# An antibody Fv against Micromonosporaceae phosphoglycerate mutase

The target was phosphoglycerate mutase from Micromonosporaceae: MLVSCQEPKARQTLEPAGHVFTDARFNEVARNEPYHGDFRARRSAYLAGADHPGWEPREQVAARFDAGISHWHLRAATRPLVVATHGMAMTLWLADAINLADPPGFWDDIRLPDLFEVNLASRTADRVVSTLLFQSP

The starting Fv, numbered sequentially along each chain: VH: EVQLVESGAEVVKPGASVKMSCKASGYTFTKYAMHWIKQTPGQGLEWIGAINTKSGRTSYTQKFKVKATLTSDKSSSTAYMQLSSLTSEDSAVYFCARHPLYSVPRLDYWGQGTSVTVSS VL: DIVMTQSPASLTVSLGQRATISCRASKSLSKYGTNLLHWYQQRPGQPPKLLIYLASNLESGVPARFNGSGSGTDFTLNIHPVEEEDAATYYCQHAYKFPLTFGSGTKLEIK

Backbone model:
Amino acid sequence: MLVSCQEPKARQTLEPAGHVFTDARFNEVARNEPYHGDFRARRSAYLAGADHPGWEPREQVAARFDAGISHWHLRAATRPLVVATHGMAMTLWLADAINLADPPGFWDDIRLPDLFEVNLASRTADRVVSTLLFQSP
Amino acid sequence: EVQLVESGAEVVKPGASVKMSCKASGYTFTKYAMHWIKQTPGQGLEWIGAINTKSGRTSYTQKFKVKATLTSDKSSSTAYMQLSSLTSEDSAVYFCARHPLYSVPRLDYWGQGTSVTVSS
Amino acid sequence: DIVMTQSPASLTVSLGQRATISCRASKSLSKYGTNLLHWYQQRPGQPPKLLIYLASNLESGVPARFNGSGSGTDFTLNIHPVEEEDAATYYCQHAYKFPLTFGSGTKLEIK
Repeated sequence: MLVSCQEPKARQTLEPAGHVFTDARFNEVARNEPYHGDFRARRSAYLAGADHPGWEPREQVAARFDAGISHWHLRAATRPLVVATHGMAMTLWLADAINLADPPGFWDDIRLPDLFEVNLASRTADRVVSTLLFQSP
Repeated sequence: EVQLVESGAEVVKPGASVKMSCKASGYTFTKYAMHWIKQTPGQGLEWIGAINTKSGRTSYTQKFKVKATLTSDKSSSTAYMQLSSLTSEDSAVYFCARHPLYSVPRLDYWGQGTSVTVSS
Repeated sequence: DIVMTQSPASLTVSLGQRATISCRASKSLSKYGTNLLHWYQQRPGQPPKLLIYLASNLESGVPARFNGSGSGTDFTLNIHPVEEEDAATYYCQHAYKFPLTFGSGTKLEIK
């Protein structure tokens, strides 16, 4: 079962593997950012708990992401669920789902592209070392 | 074989600082957070804080935010804790314990403990 | 902070019998159908050792006579049959959020 956020680049990452559904619940954090400045510092602070005016509340991001996971996990039945999404939204969901010790540190460690296998029974996330299937030239 | 080897016992005067170490071997150091736990004689366990050994980011229980400073050195696979402005209440055994990054916090391996005695 | 309450503070059990240790959390530790609670064993003069994770899963190398159960706010560690090597202090710990907190411990003695 392949599902993507609405961003075209995310969907295109999965399309070589088959049909891709879209779901806005996997969209990146809705936010207003300054035209310039240290974007990584502001994003890191937000992931650490700082509130920024005009940014989606962290609890809301985690809740909508979780609702998406629950919906598509049910529809996938015995098939694996593969979700193409954005780094901050995924980090907020994982921070809630597996109680990440350092959400900004996880976010800084994300590669482009990257692939994580999440096991909710054991509350673990593991990077899949070989991600060549979804490389974008 | 996984090992966490902590530095030796410390006897120090009130007001001093102490820096203890926890040297890791037998696993990839940067795949685990390092936690520090205080045990006083006859008391329970108190979580002090943790360091992400890959990023260097730290978190602390509020009680220890000023008392303790966590650092690590990737090249020597060693985590450190410094305790400052010591009082008799800081006399305890201090454990390091590892936690696999990107998992629920479980302390799956512990060092042998460092005894700190603050004598007046 | 989540408060972890253990009972009893100590107990004495005859060899081969059942030991039962209780742990209560000040809020539910349930998340996504699993409970974020761990049990540790600390023998005299040794560091704590992870015994059970996520309420009911035995850590590798832990004997099957150890059993964790419970959900939400109420958890139980059972040891049956009790052996001499089980003389230790047992701690529960929540992993629901930071800061992590431990129960006050339960000392098990074998008579």

All structures and effects here were computed rather than measured, with each outcome judged from a predicted interface.

## The VH loops

The first trial made VH p.Arg57Phe in CDR-H2, where the arginine lay against target Asp102 and Pro104 and formed a salt bridge with the aspartate. The prediction flagged a possible large loss of affinity, so the starting design remained the baseline. The variant could not be placed reliably, probably because a neutral ring cannot stand in for a cation beside a carboxylate.

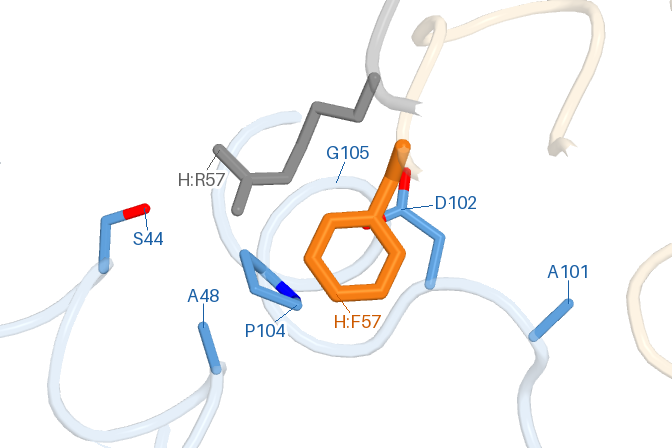
VH p.Arg57Phe near target Asp102 and Pro104, with the old side chain gray, the new one orange and target residues blue. Each close-up shows one of several predicted models, with close polar atoms joined by dashes; the text goes by what most predictions agree on, which may be fewer bonds.

Next came VH p.Ser55Leu/p.Ser103Val/p.Arg106Glu. VH Ser55 had hydrogen-bonded to target Asp102, VH Ser103 had touched target Thr124, and VH Arg106 had no steady partner. The predicted interaction suffered badly, and the set was dropped. No dependable pose emerged. Losing the hydroxyl beside the aspartate was a plausible cause, but the mutations were not tested separately.

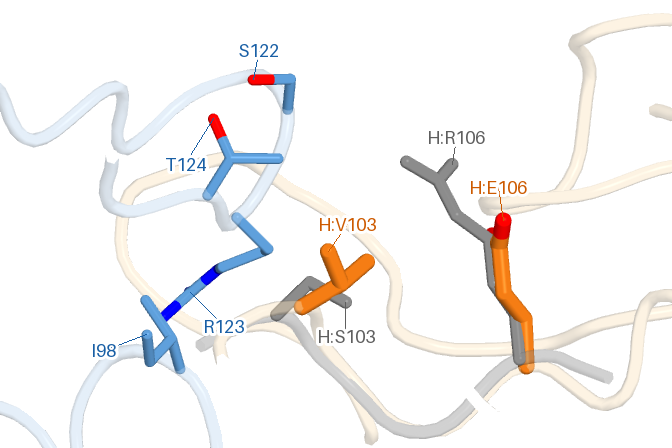
VH p.Ser103Val/p.Arg106Glu near target Ser122, Arg123 and Thr124.

VH p.Val104Asp altered a CDR-H3 valine that made main-chain hydrogen bonds with target Ile98 and Arg123 and rested on that arginine. The modelled complex was about as stable as before, and the baseline stood. The aspartate kept only the bond to target Ile98, while VH Arg106 reached the backbone of target Ser122. Such shifts may have offset the losses.

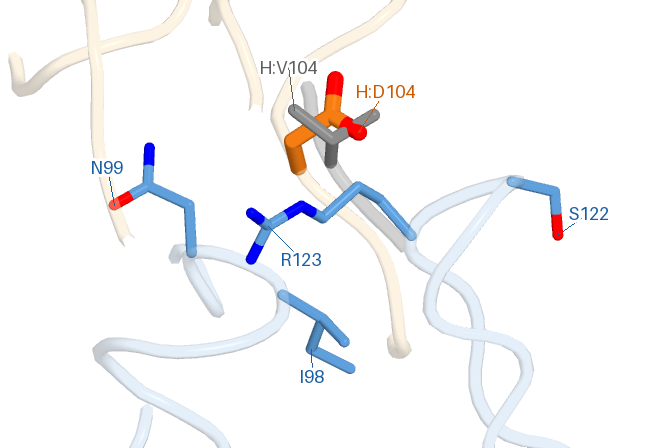
VH p.Val104Asp with target Ile98 and Arg123.

## CDR-L3 and its neighbours around target Asn99

VL p.Phe98Val shortened a CDR-L3 side chain that covered target Asn99 and Ala101. Compared with the baseline, the variant showed a large loss of predicted affinity and was set aside. Its placement was uncertain, but a short, branched side chain presumably could not span the surface the ring had covered.

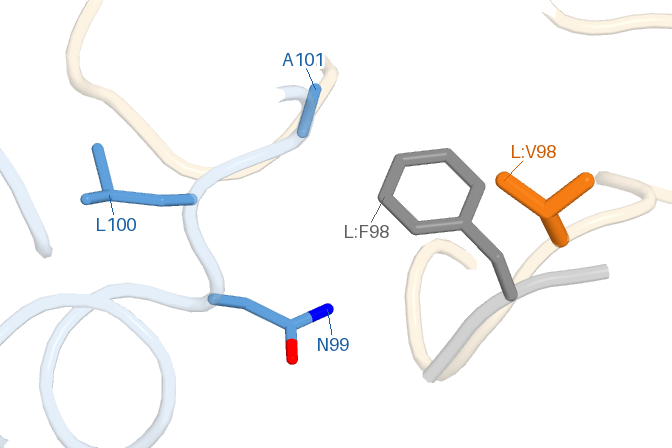
VL p.Phe98Val beside target Asn99, Leu100 and Ala101.

The following trial combined VH p.Val104Asn with VL p.Leu36Val/p.Tyr96Arg. VH Val104 and VL Leu36 both leaned on target Arg123, and the backbone of VL Tyr96 bonded to target Asn99. Introducing these mutations gave much tighter predicted binding, and the variant became the baseline.

VH Asn104 now used its side chain to bond to the backbone of target Ile98, while keeping its hold on target Arg123. VL Val36 still touched that arginine, and VL Arg96 formed a salt bridge with target Asp96. An amide suited to exposed backbone and a new charge pair could each have helped, but neither could be credited alone.

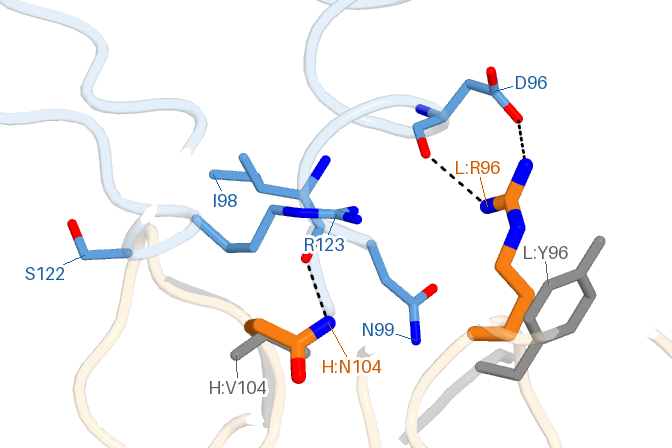
VH p.Val104Asn and VL p.Tyr96Arg with target Asp96, Ile98, Asn99 and Arg123.

VL p.Ala95Ser added a hydroxyl to a residue whose backbone bonded to target Asn99. The modelled complex was likely tighter than the baseline, and the serine was carried forward. Its own contact was unchanged, so the gain had no direct explanation. Nearby, VL Tyr32 settled onto target Arg123 and VL Thr34 bonded to the backbone of target Ala121, though other contacts lapsed.

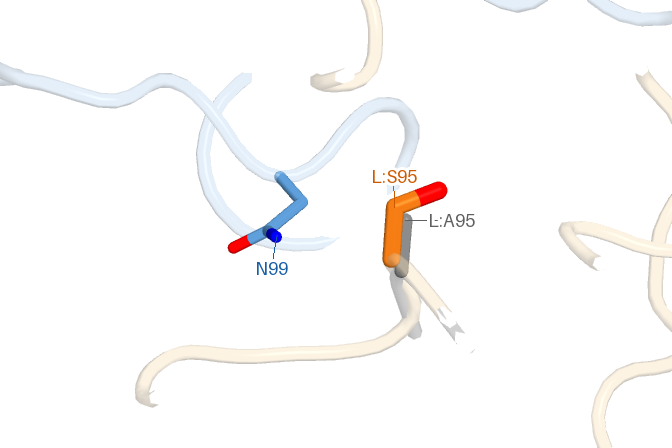
VL p.Ala95Ser beside target Asn99.

## CDR-H2 and the surface around target Arg123

VH p.Arg57Pro replaced an arginine that by now paired with target Asp102 and Asp108, bonded to target Ser44 and lay against target Pro104. The calculation flagged a possible steep fall in affinity, and the arginine stayed. No trustworthy pose was found. Proline might have distorted the loop, but the missing charge would also account for the earlier phenylalanine result.

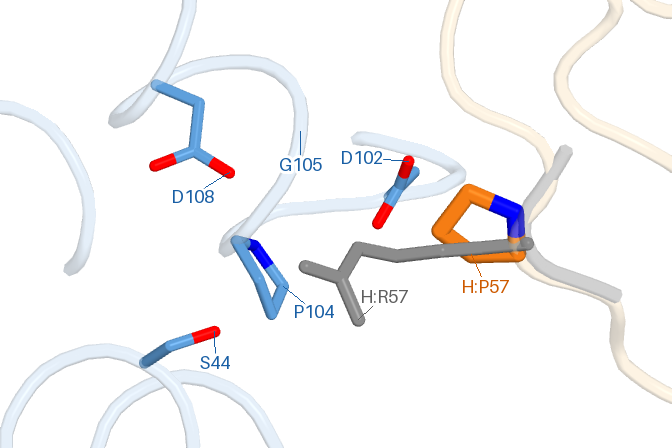
VH p.Arg57Pro laid onto the earlier pose, near target Ser44, Asp102 and Asp108.

VH p.Asn104Val with VL p.Gly33Asn/p.Val36Leu restored two starting residues at positions touching target Arg123 and replaced a glycine that had no steady contact. The computed interaction suffered greatly, and the baseline held. VH Val104 again made main-chain bonds to target Ile98 and Arg123, but VL Leu36 lost steady contact, VL Asn33 only grazed the arginine, and VL Thr34 gave up hydrogen bonds. This hinted that VH Asn104 or VL Val36 mattered, although removing the flexible glycine could equally have done the harm.

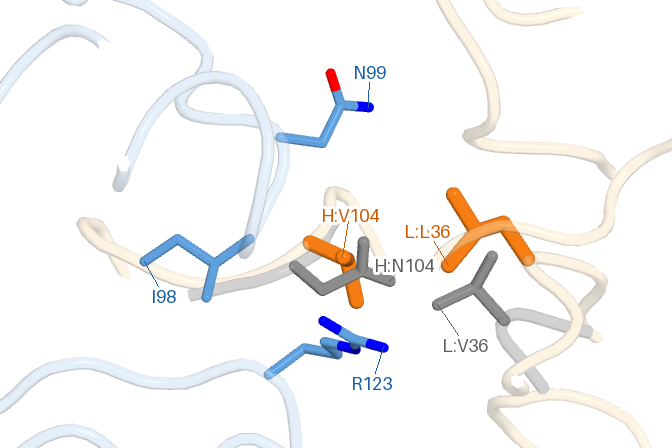
VH p.Asn104Val and VL p.Val36Leu with target Ile98, Asn99 and Arg123.

VL p.Leu54Gln changed a CDR-L2 leucine resting on target Ser122. It left predicted stability essentially unchanged and was not kept. The glutamine bonded to the backbone of target Ala121 instead, apparently an even trade of packing for a polar contact.

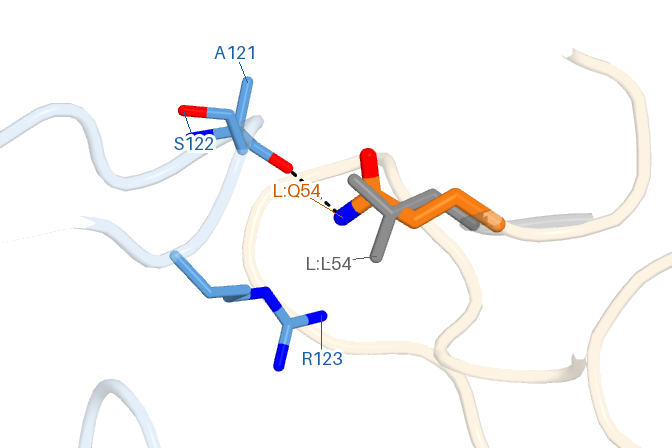
VL p.Leu54Gln near target Ala121 and Ser122.

VH p.Lys54Glu reversed the charge of a CDR-H2 lysine that formed a salt bridge with target Asp109. Relative to the baseline, predicted affinity dropped sharply, so the lysine was retained. The glutamate found salt bridges of its own, with target Arg111 and Arg127. These seemingly could not repay the cost of breaking the original pair and adding negative charge beside an acidic helix.

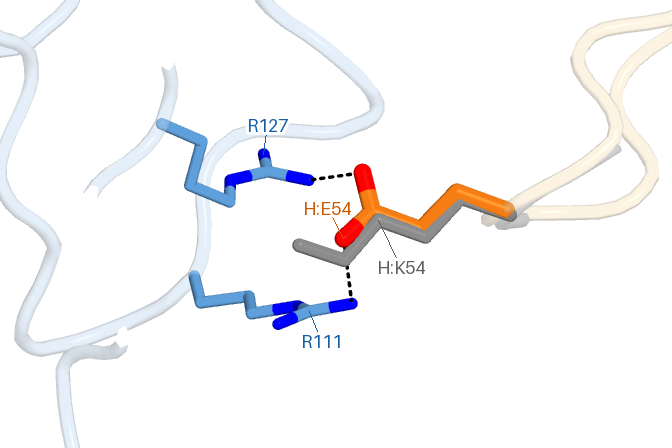
VH p.Lys54Glu with target Arg111 and Arg127, the old binder laid onto the new pose.

## The aromatic contacts and CDR-L1

VL p.Phe98Gly removed the ring lying over target Asn99 and Ala101. With it gone, modelled binding was much looser, and the mutation was discarded. Glycine only brushed target Asn99, supporting the idea that this position needed bulk.

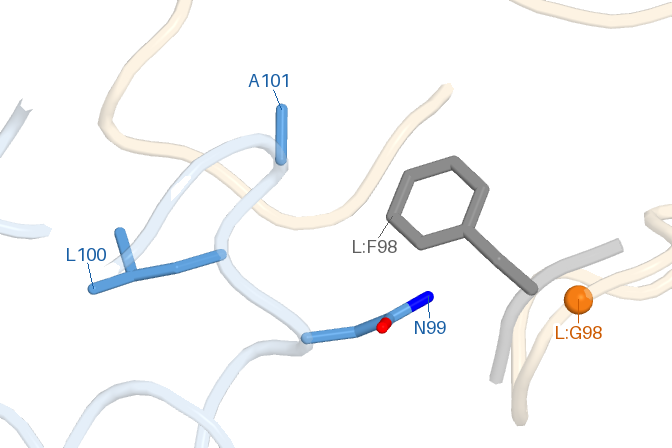
VL p.Phe98Gly beside target Asn99 and Ala101.

VL p.Tyr32Lys replaced a CDR-L1 tyrosine that hydrogen-bonded to target Asp66 and nestled among target Ala97, Leu120 and Arg123. The predicted complex was likely far looser than the baseline, which was kept. Lysine made a salt bridge with target Asp66, touched target Asp96 and bonded through its backbone to target Arg123, but lost the ring's packing. Filling this site probably mattered more than pairing its charge.

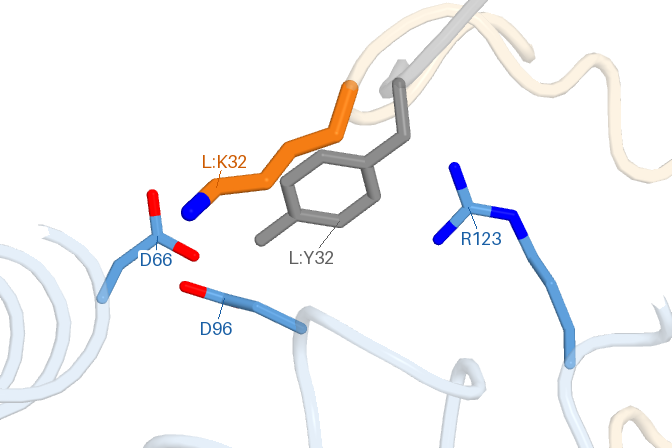
VL p.Tyr32Lys with target Asp66, Asp96 and Arg123, the old binder laid onto the new pose.

VH p.Tyr102Trp enlarged a CDR-H3 residue that sat against target Phe106, Asp109 and Ala125, hydrogen-bonding to the aspartate and to the alanine's backbone. The predicted interaction was largely unaffected, and tyrosine stayed. Tryptophan kept the main-chain bond and gave up target Asp109, but reached target Phe116 and Arg127. The broader packing may have balanced the lost hydroxyl.

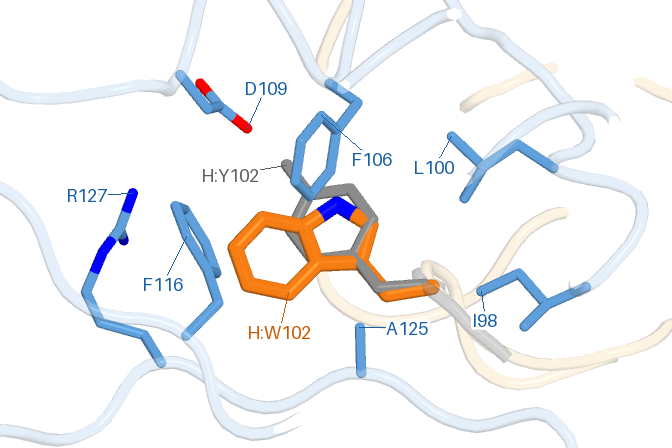
VH p.Tyr102Trp among target Phe106, Asp109, Phe116, Ala125 and Arg127.

VL p.Phe98Leu put a sizeable aliphatic group in place of the ring on target Asn99 and Ala101. It strongly destabilized the modelled complex and was not adopted. Leucine scarcely reached target Ala101, and VH Asn104 lost its bond to target Ile98. Taken with valine and glycine, this suggested that the site needed the ring's reach and flat face as well as its hydrophobicity.

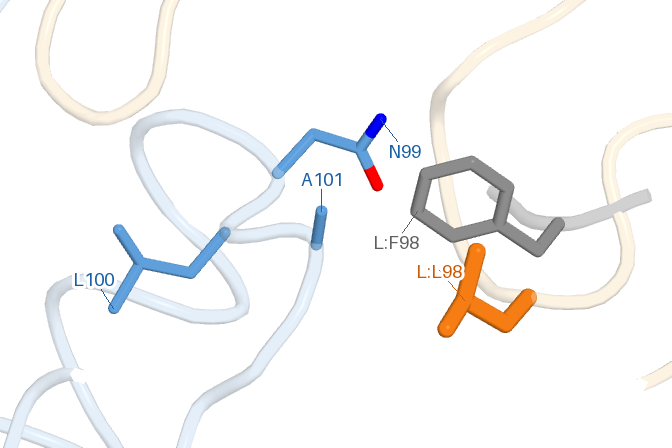
VL p.Phe98Leu beside target Asn99 and Ala101.

Another trial joined VH p.Thr53Pro/p.Leu107Met to VL p.Lys31Arg. Neither VH residue had a steady target contact, whereas the lysine paired with target Asp66 and Asp96. Against the baseline, the variant showed no real change in predicted affinity and was not carried forward. VL Arg31 kept both salt bridges and added a bond to the backbone of target Asp96, while VH Arg57 lost its bridge to target Asp102. Either cation seemed to serve, though opposing effects could have cancelled.

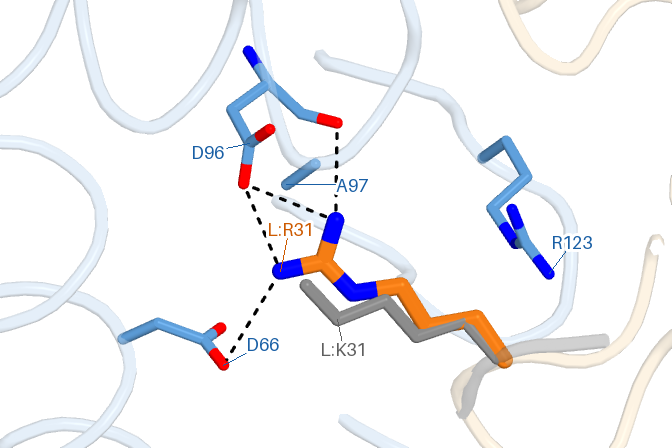
VL p.Lys31Arg with target Asp66, Asp96 and Arg123.

VH p.Tyr102Glu was tried with VL p.Ser30Asp/p.Thr34Gln. The tyrosine lay against target Phe106 and Asp109, the serine skimmed target Arg123, and the threonine bonded to target Ala121 and Arg123. Together the mutations gave far looser predicted binding and were rejected. No reliable pose was available to apportion blame, but a carboxylate in a partly hydrophobic site beside an aspartate was a reasonable suspect.

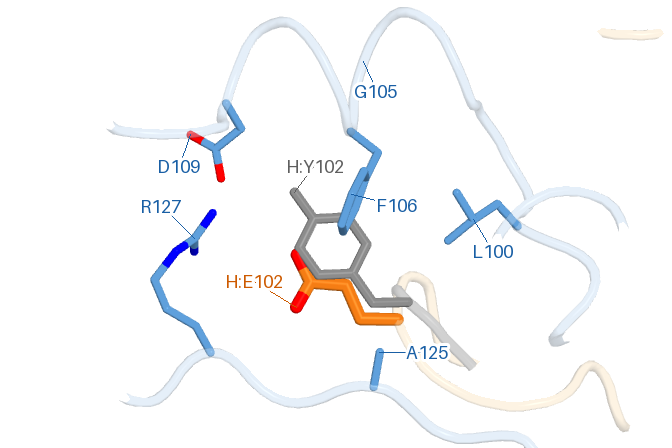
VH p.Tyr102Glu near target Phe106, Asp109 and Ala125.

## The whole interface

The best design carried VH p.Val104Asn and VL p.Leu36Val/p.Ala95Ser/p.Tyr96Arg, and was predicted to bind far better than the start: VH: EVQLVESGAEVVKPGASVKMSCKASGYTFTKYAMHWIKQTPGQGLEWIGAINTKSGRTSYTQKFKVKATLTSDKSSSTAYMQLSSLTSEDSAVYFCARHPLYSNPRLDYWGQGTSVTVSS VL: DIVMTQSPASLTVSLGQRATISCRASKSLSKYGTNVLHWYQQRPGQPPKLLIYLASNLESGVPARFNGSGSGTDFTLNIHPVEEEDAATYYCQHSRKFPLTFGSGTKLEIK

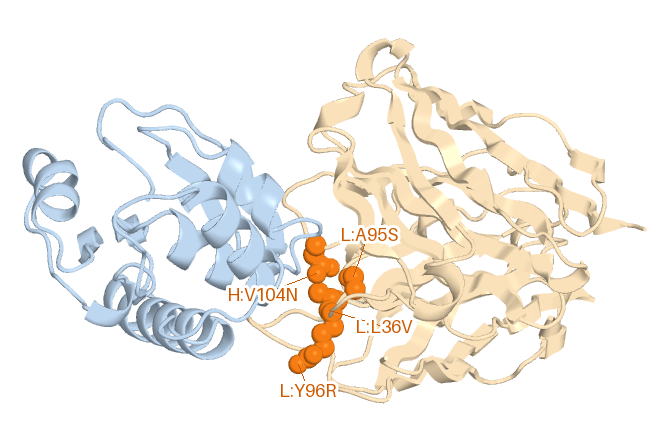
The final complex, with the target pale blue, the binder pale orange and side chains that differ from the start as orange spheres.

The predictions favored cations facing the target's acidic patches: VH Lys54 at target Asp109, VH Arg57 at target Asp102 and Asp108, and lysine or arginine at VL 31 near target Asp66 and Asp96. They also favored aromatic rings, namely phenylalanine at VL 98, tyrosine at VL 32, and tyrosine or tryptophan at VH 102.

The predicted gains came around target Ile98, Asn99 and Arg123, from VH Asn104, VL Val36 and VL Arg96 as a group and from VL Ser95 on its own. VL 54 accepted either leucine or glutamine. The changes to avoid were removing or reversing the CDR-H2 positive charges and trading an interface ring for a smaller or charged side chain, even when the replacement offered a new salt bridge.